Mutating a minibinder against LptC

The binder covers a surface made mostly of beta strands near the C-terminal end of its target, along with neighbouring loops. The target is the LPS export ABC transporter periplasmic protein LptC from Nitrospirota, possibly a single domain of it. Every structure here is a model, and every effect on binding is predicted from such models rather than measured.

Target: MLFFGNNRETEKDLLFKGNSFIDGLRIVHKKDGKNVWTLNAKRADFAESEDKARLRNVAITVENKEMTIHADNGLYDMESRNLTLNGRITAVAKDYTIIADSMEWDQSREEMKTKGDVKVESKKFNVEGSGMEVNSEQKVRILKDVKATFYH

Starting binder: MKIEFKDSSGDKLDELELKDGPLVIEPVDEDNFIFRFEYKGKKFKINADDLTLESEDGKVKLPKLEEE

Predicted starting complex, target first:
């Protein structure tokens, strides 16, 4: 018989001893009763000592931005709810796409960062650079080696 | 930092070559963005929808207007 936590509505809350795994992990993060993001992974491997899940083939839906993020691999910290994504990362929104090799999500600050190369592509512009920071107000800073192209 | 302006065919209209660091992208509305940077001690912004370039001292030449 499975037991569900009170603060989660669609999360699989399976407890495993030692090194365990789940095929088809789904995590829903809510704030003020609304879905903020939903994470799906084809596979999650759990390490008891670190309270972390190693994820493969990650897809994240960000509800308030109508954005879907894909990554090859991730590391989800179940205590802090911080997320690190690695491999080829694509975030597809309505009007633009972000491409990066890594992203780090800080849940408590609602901020996202990458230290590597980043591209932001749209019909109206393309931006490339090294390093990116996104704050809780959705302001994006591209830090270094910036090349921006605007199409008329 | 390098900022290029191109037409829909990919032909270059103009470019700015600036000191490095940072380009700030701010949403204005759900589908519109403002791009901010500094150049020669002045703050500039570009509106992505109409390619309007403004400095803190007022509007500056647009790449399209400079060609005409």

The binder has 68 residues, so all higher residue numbers belong to the target. At the start, its first strand pairs with the target's V146 to H152, and its third strand hydrogen-bonds to the backbone of V140 and I142. Each step mutates the baseline, meaning the best design so far.

Should F35H, in the binder's fourth strand, make it bind worse than the starting design?

Result: No, it is predicted to bind far better and becomes the baseline. Histidine lies against the target's F125 and F150, as phenylalanine did. Elsewhere, binder L13 gains H152 and I25 gains F125, while L51 leaves F150 and D49 loses its salt bridge to K124. The smaller, more polar ring may let its neighbours settle better.

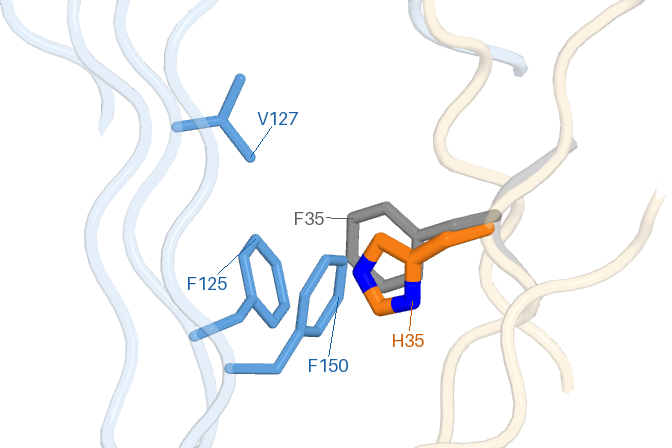
F35H with target F125, V127 and F150, showing the old side chain in gray, the new one in orange and target residues in blue. The close-ups each come from a single predicted structure, whose polar contacts are dashed; some don't hold up in repeat predictions, and the text doesn't count them.

Do L51Q and E54Y, both in the sixth strand, improve the fit to the target?

Result: No, predicted binding worsens greatly. Glutamine keeps leucine's contact with target H152, adds F150 and hydrogen-bonds to the backbone of Y151, but binder L13 and D49 lose hold of H152. Neither residue at 54 contacts the target steadily. More contacts at one position need not make a better interface.

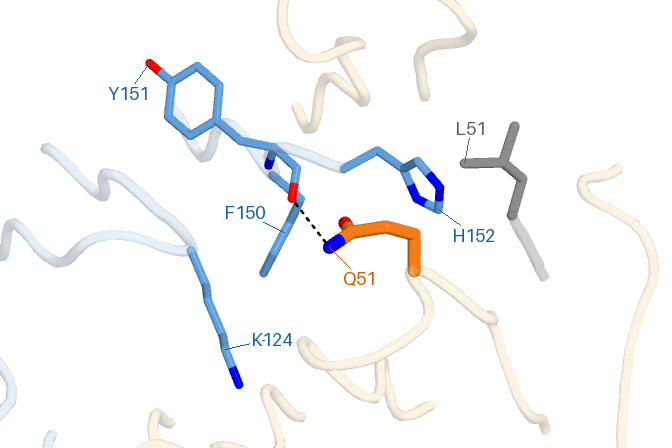
L51Q with target K124, F150, Y151 and H152, the old binder laid onto the new pose.

Does L23E, in the third strand, damage binding?

Result: It does; predicted binding suffers badly. Leucine rests against the target's V127 and V146 while its backbone pairs with I142. The glutamate variant cannot be placed reliably, probably because a charge is costly among these nonpolar side chains.

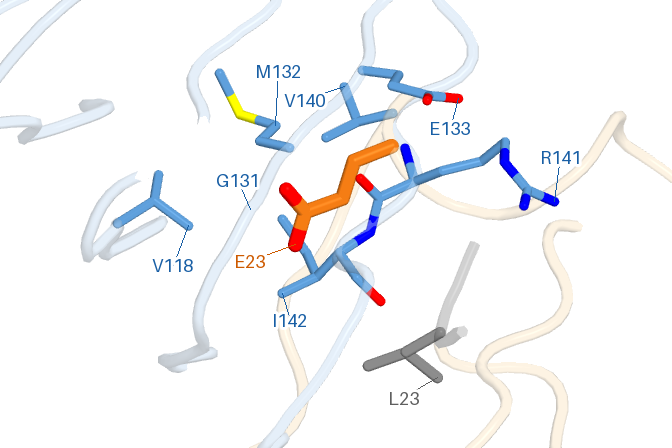
L23E laid onto the earlier design's pose, near target V118, M132, V140 and I142.

What is the effect of M1L and K2Q in the first strand, with G21V in a loop?

Result: None. Predicted binding is about the same, so the baseline stays. Leucine replaces methionine against target V146, and glutamine keeps the backbone bonds to V146 and A148 while adding contact with K147. Position 21 only grazes the target either way. Strand pairing uses backbone atoms, which may explain the tolerance.

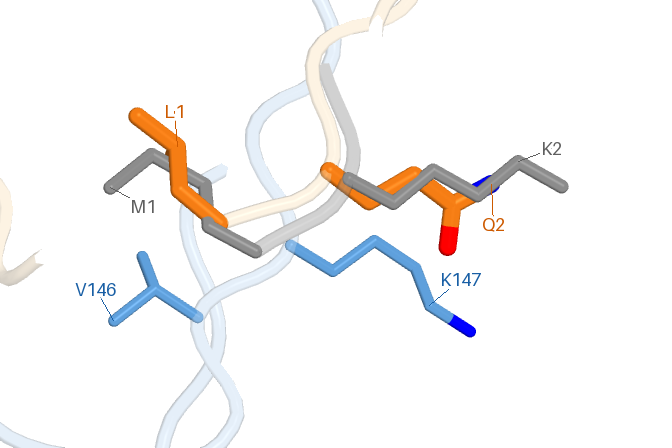
K2Q and M1L with target V146 and K147.

Should a variant with I3V, I25L and L51G bind worse than the baseline?

Result: Yes, far worse by prediction, with no dependable placement on the target. In the baseline, I3 meets target F150, I25 meets V120, F125 and V127, and L51 meets H152. Shrinking or reshaping these nonpolar side chains together may loosen the fit, but none can be blamed individually.

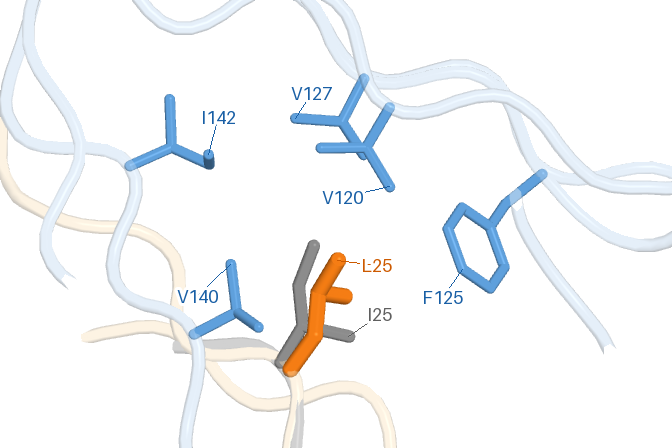
I25L with target V120, F125, V127, V140 and I142.

Is the interface better matched with the loop mutation E30L plus H35I?

Result: No, predicted binding falls sharply, and the pose is uncertain. E30 only brushes target K94 and D95, whereas H35 lies against F125 and F150. A branched isoleucine may be a poor substitute for a flat ring there, though the mutations are not tested separately.

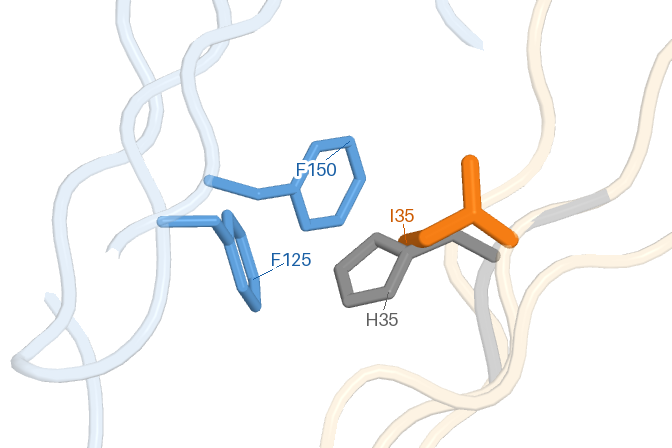
H35I with target F125 and F150.

Is binding harmed by G21V and D31G in loops, together with E66Q in the helix?

Result: It isn't; predicted binding improves, and all three mutations enter the baseline. D31 forms a salt bridge with target K124 but also sits against the like-charged D95. Glycine gives up both and keeps a backbone bond to D95, so relief of repulsion is one possible explanation. V21 skims V146, position 66 has no steady contact, and binder V24 now reaches R141. Credit belongs to the group.

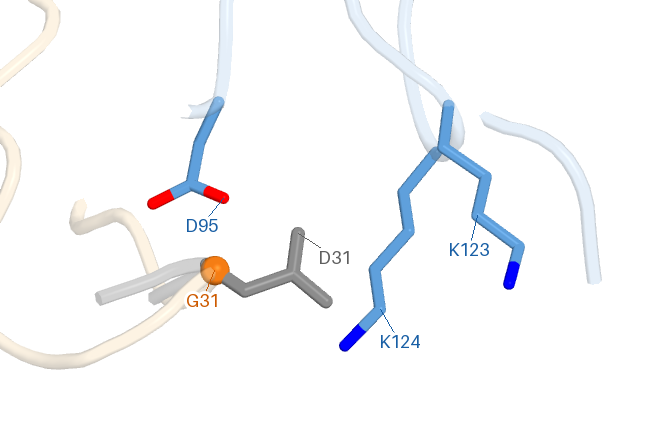
D31G with target D95, K123 and K124.

Which word sums up I25V and P27I in the third strand, with R36L in the fourth?

Result: Decline, as predicted against the new baseline. Valine keeps target F125 and the backbone bond to V140 but no longer reaches V120 or V127. Isoleucine at 27 meets Y96 as proline did, and leucine at 36 removes a positive charge near K139. Lost nonpolar contact at 25 is a plausible cause.

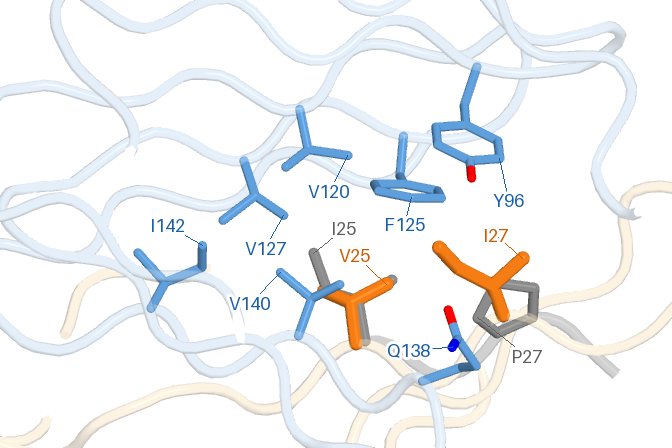
I25V and P27I with target Y96, V120, F125, V127 and V140.

Would L51D alone be expected to weaken binding?

Result: Yes, it is predicted to bind worse than the baseline. Leucine's packing against target H152 gives way to a hydrogen bond with the same residue. An exposed bond competes with water and apparently does not repay the lost packing.

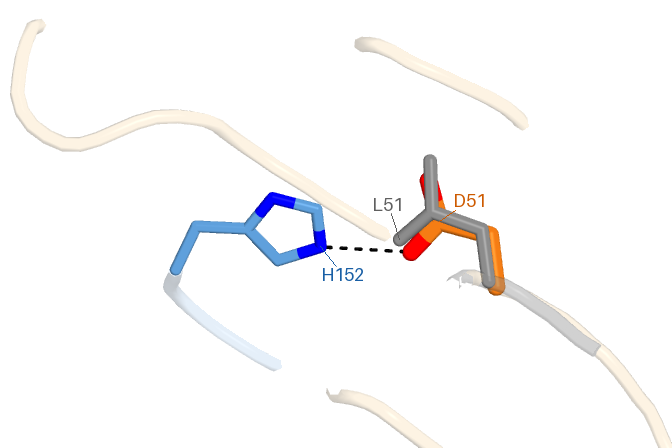
L51D with target H152.

Do P22A, L23A and P27G, in and just before the third strand, improve complementarity?

Result: No, predicted binding is much worse, and the model finds no convincing arrangement. The original side chains cover the target's R141 and L143 (P22), V127 and V146 (L23), and Y96 (P27). Trimming them removes contact surface, and losing the prolines probably adds flexibility.

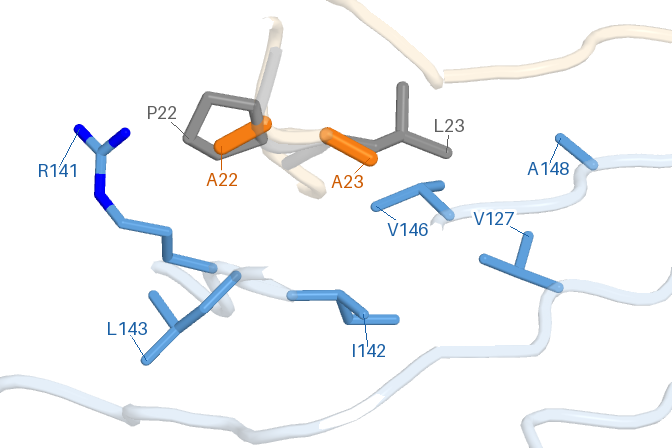
L23A and P22A with target V127, R141, I142, L143, V146 and A148.

Does combining I25V, E26D and E30L hurt binding?

Result: It does; predicted binding suffers. Valine again loses target V120 and V127. Aspartate at 26 stays against K139 and adds a salt bridge, while leucine at 30 trades this baseline's salt bridge with K94 for simple contact. Both variants containing I25V decline, which suggests, without proving, that isoleucine's extra reach matters.

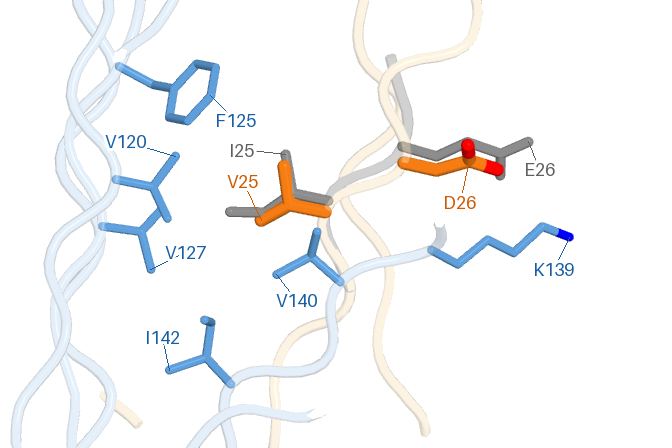
I25V and E26D with target V120, F125, V127, K139 and V140.

What verdict describes the effect of R36H with L51Y?

Result: Decline. The pair is predicted to weaken binding. Histidine removes the like-charge approach to target K139 and makes no steady contact. Tyrosine still touches H152, but binder L13 no longer does, so the larger ring may disturb that corner.

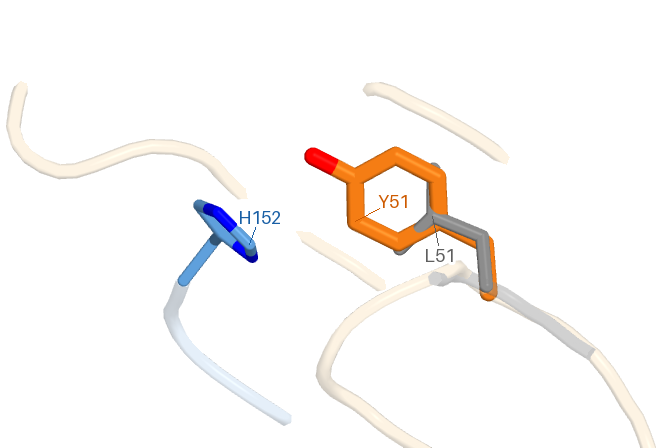
L51Y with target H152.

Should K2R with H35L leave the binder worse off?

Result: Yes, the predicted loss is large. Arginine preserves the backbone bonds to target V146 and A148. Leucine at 35 keeps F150 but loses F125, and elsewhere E30 loses its salt bridge to K94 while I3 gains A148. Position 35 is the likelier source of trouble, though it is not isolated.

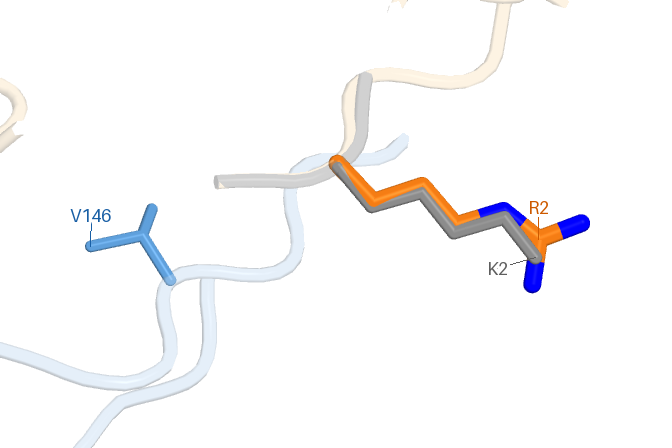
K2R with target V146.

Does E4R, in the first strand, give a better fit?

Result: No, predicted binding worsens. The backbone bonds to target A148 and F150 survive, while the binder's E30 loses its salt bridge to K94. Reversing the charge near target K147 could be unfavourable, but the contacts at position 4 do not explain the drop.

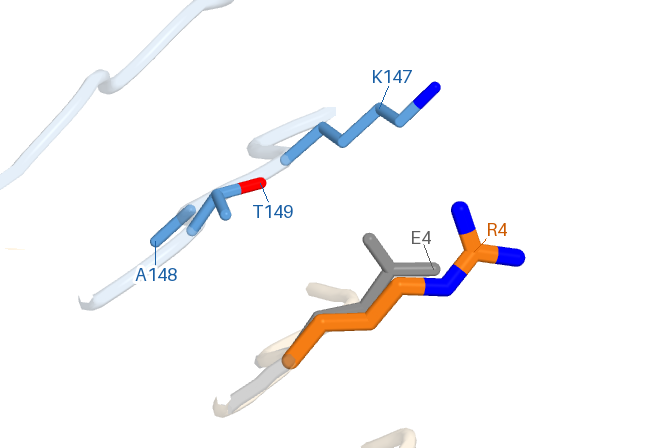
E4R with target K147, A148 and T149.

Do E26Q and P27L, with the loop mutation A48S, damage binding?

Result: They don't; predicted binding is about level, and the baseline is kept. Glutamine rests on target K139 as glutamate did, so a negative charge at 26 appears dispensable. Leucine makes lighter contact with Y96 than proline, while serine stays against F150 and gains a backbone hydrogen bond to H152. Small gains and losses may cancel.

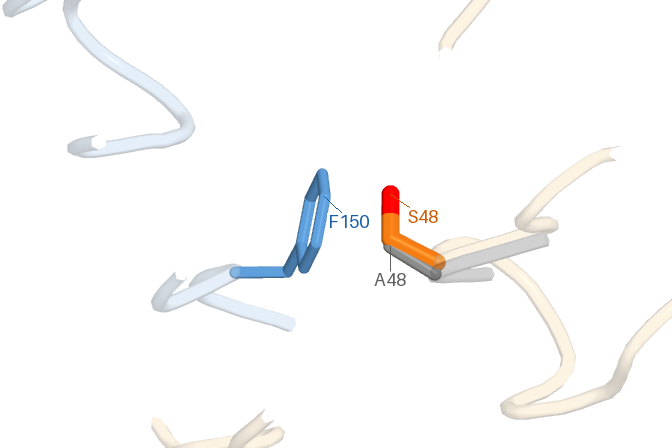
A48S with target F150.

What follows from H35F with A48S?

Result: Decline, according to the prediction. Phenylalanine touches target F125 and F150 just as histidine does, but S48 now leaves F150 and only grazes K124, and binder D49 loses its backbone bond to H152. This agrees with the first step, where histidine alone outperformed phenylalanine.

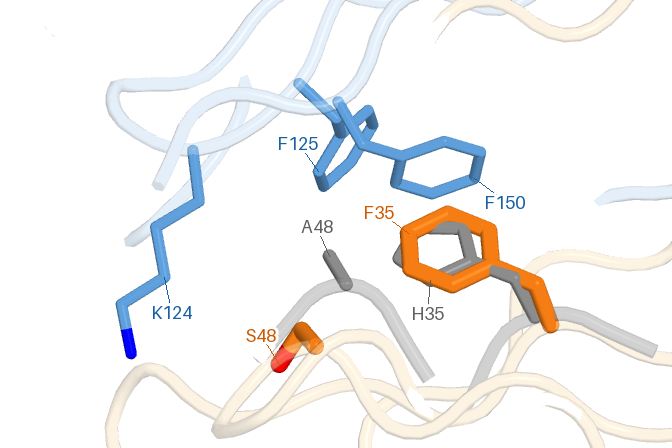
H35F and A48S with target K124, F125 and F150.

Should K6L, in the first strand, bind worse than the baseline?

Result: No, it is predicted to bind about the same and is not adopted. Leucine lies against target T149 and Y151 and keeps the backbone bonds to F150 and H152. Lysine's hydrocarbon stem probably supplies similar contact, with its charge adding little.

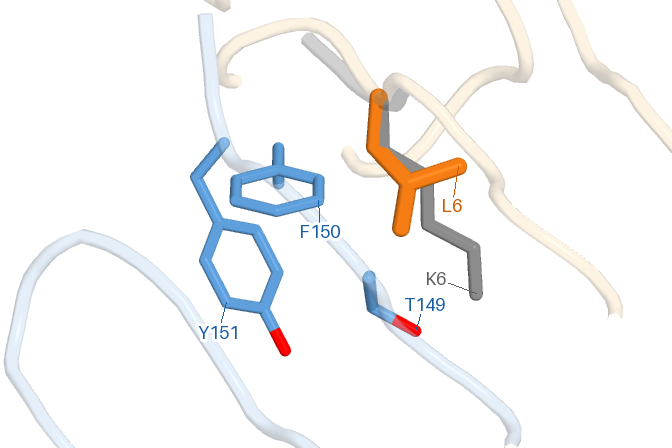
K6L with target T149, F150 and Y151.

Do M1R and K2Y make the interface more complementary?

Result: No, predicted binding worsens greatly. Position 1 loses target V146, position 2 loses its backbone bonds to V146 and A148, and binder I3 and E4 also let go. A later stretch takes over, with L16 pairing to A148, L18 to D145, and E15 forming a salt bridge with K147. The mutations seem to upset the original strand pairing.

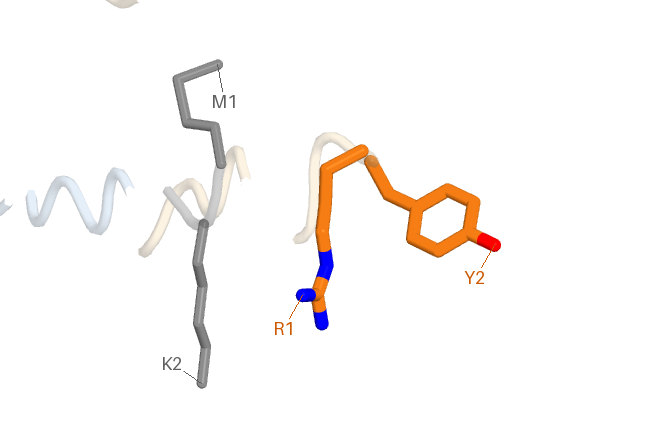
K2Y and M1R, the old binder laid onto the new pose, with no target residue near enough to draw.

Is binding damaged by I3L and F5I in the first strand?

Result: It isn't; predicted binding improves, and both mutations join the baseline. Leucine at 3 reaches target A148 as well as F150, while isoleucine at 5 only brushes F150 and H152, where phenylalanine rested on F150. The pair may share the space around F150 better, but neither is tested alone.

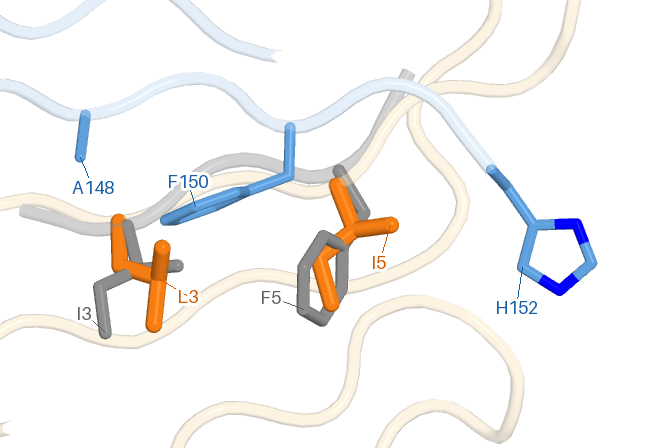
I3L and F5I with target A148, F150 and H152.

This design is the best overall, carrying I3L, F5I, G21V, D31G, F35H and E66Q. It is predicted to bind far better than the start, and its interface is modelled with confidence.

Final binder: MKLEIKDSSGDKLDELELKDVPLVIEPVDEGNFIHRFEYKGKKFKINADDLTLESEDGKVKLPKLQEE

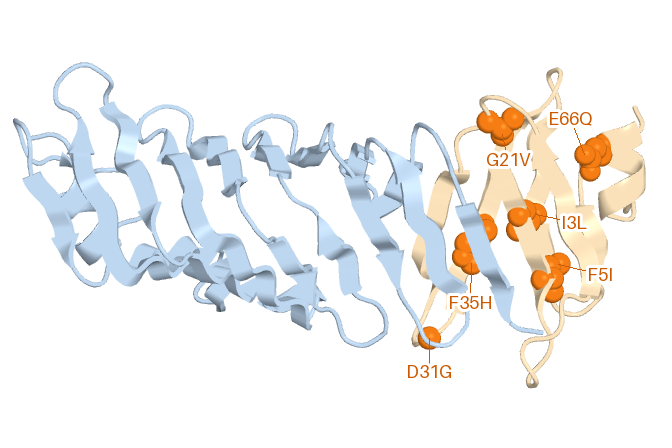
The final complex, with the target pale blue, the binder pale orange and the side chains that differ from the start as orange spheres.

For this target, the predictions favour backbone pairing along two stretches: binder positions 2, 4 and 6 with V146 to H152, and positions 23 and 25 with I142 and V140. Nonpolar side chains fill in alongside, with leucine at 23 against V127 and V146, isoleucine at 25 reaching V120, F125 and V127, and leucine at 51 against H152. Histidine at 35, against F125 and F150, has the clearest support of any single mutation. Leucine at 3 with isoleucine at 5, and glycine at 31 near D95, are favoured as parts of their groups, while positions 6 and 26 appear more forgiving.

The predictions argue against a negative charge at 23 or 51 and against arginine at 4. With less certainty, since the mutations come in combinations, they also discourage shorter side chains at 23 and 25, aliphatic residues at 35, and arginine at 1 paired with tyrosine at 2.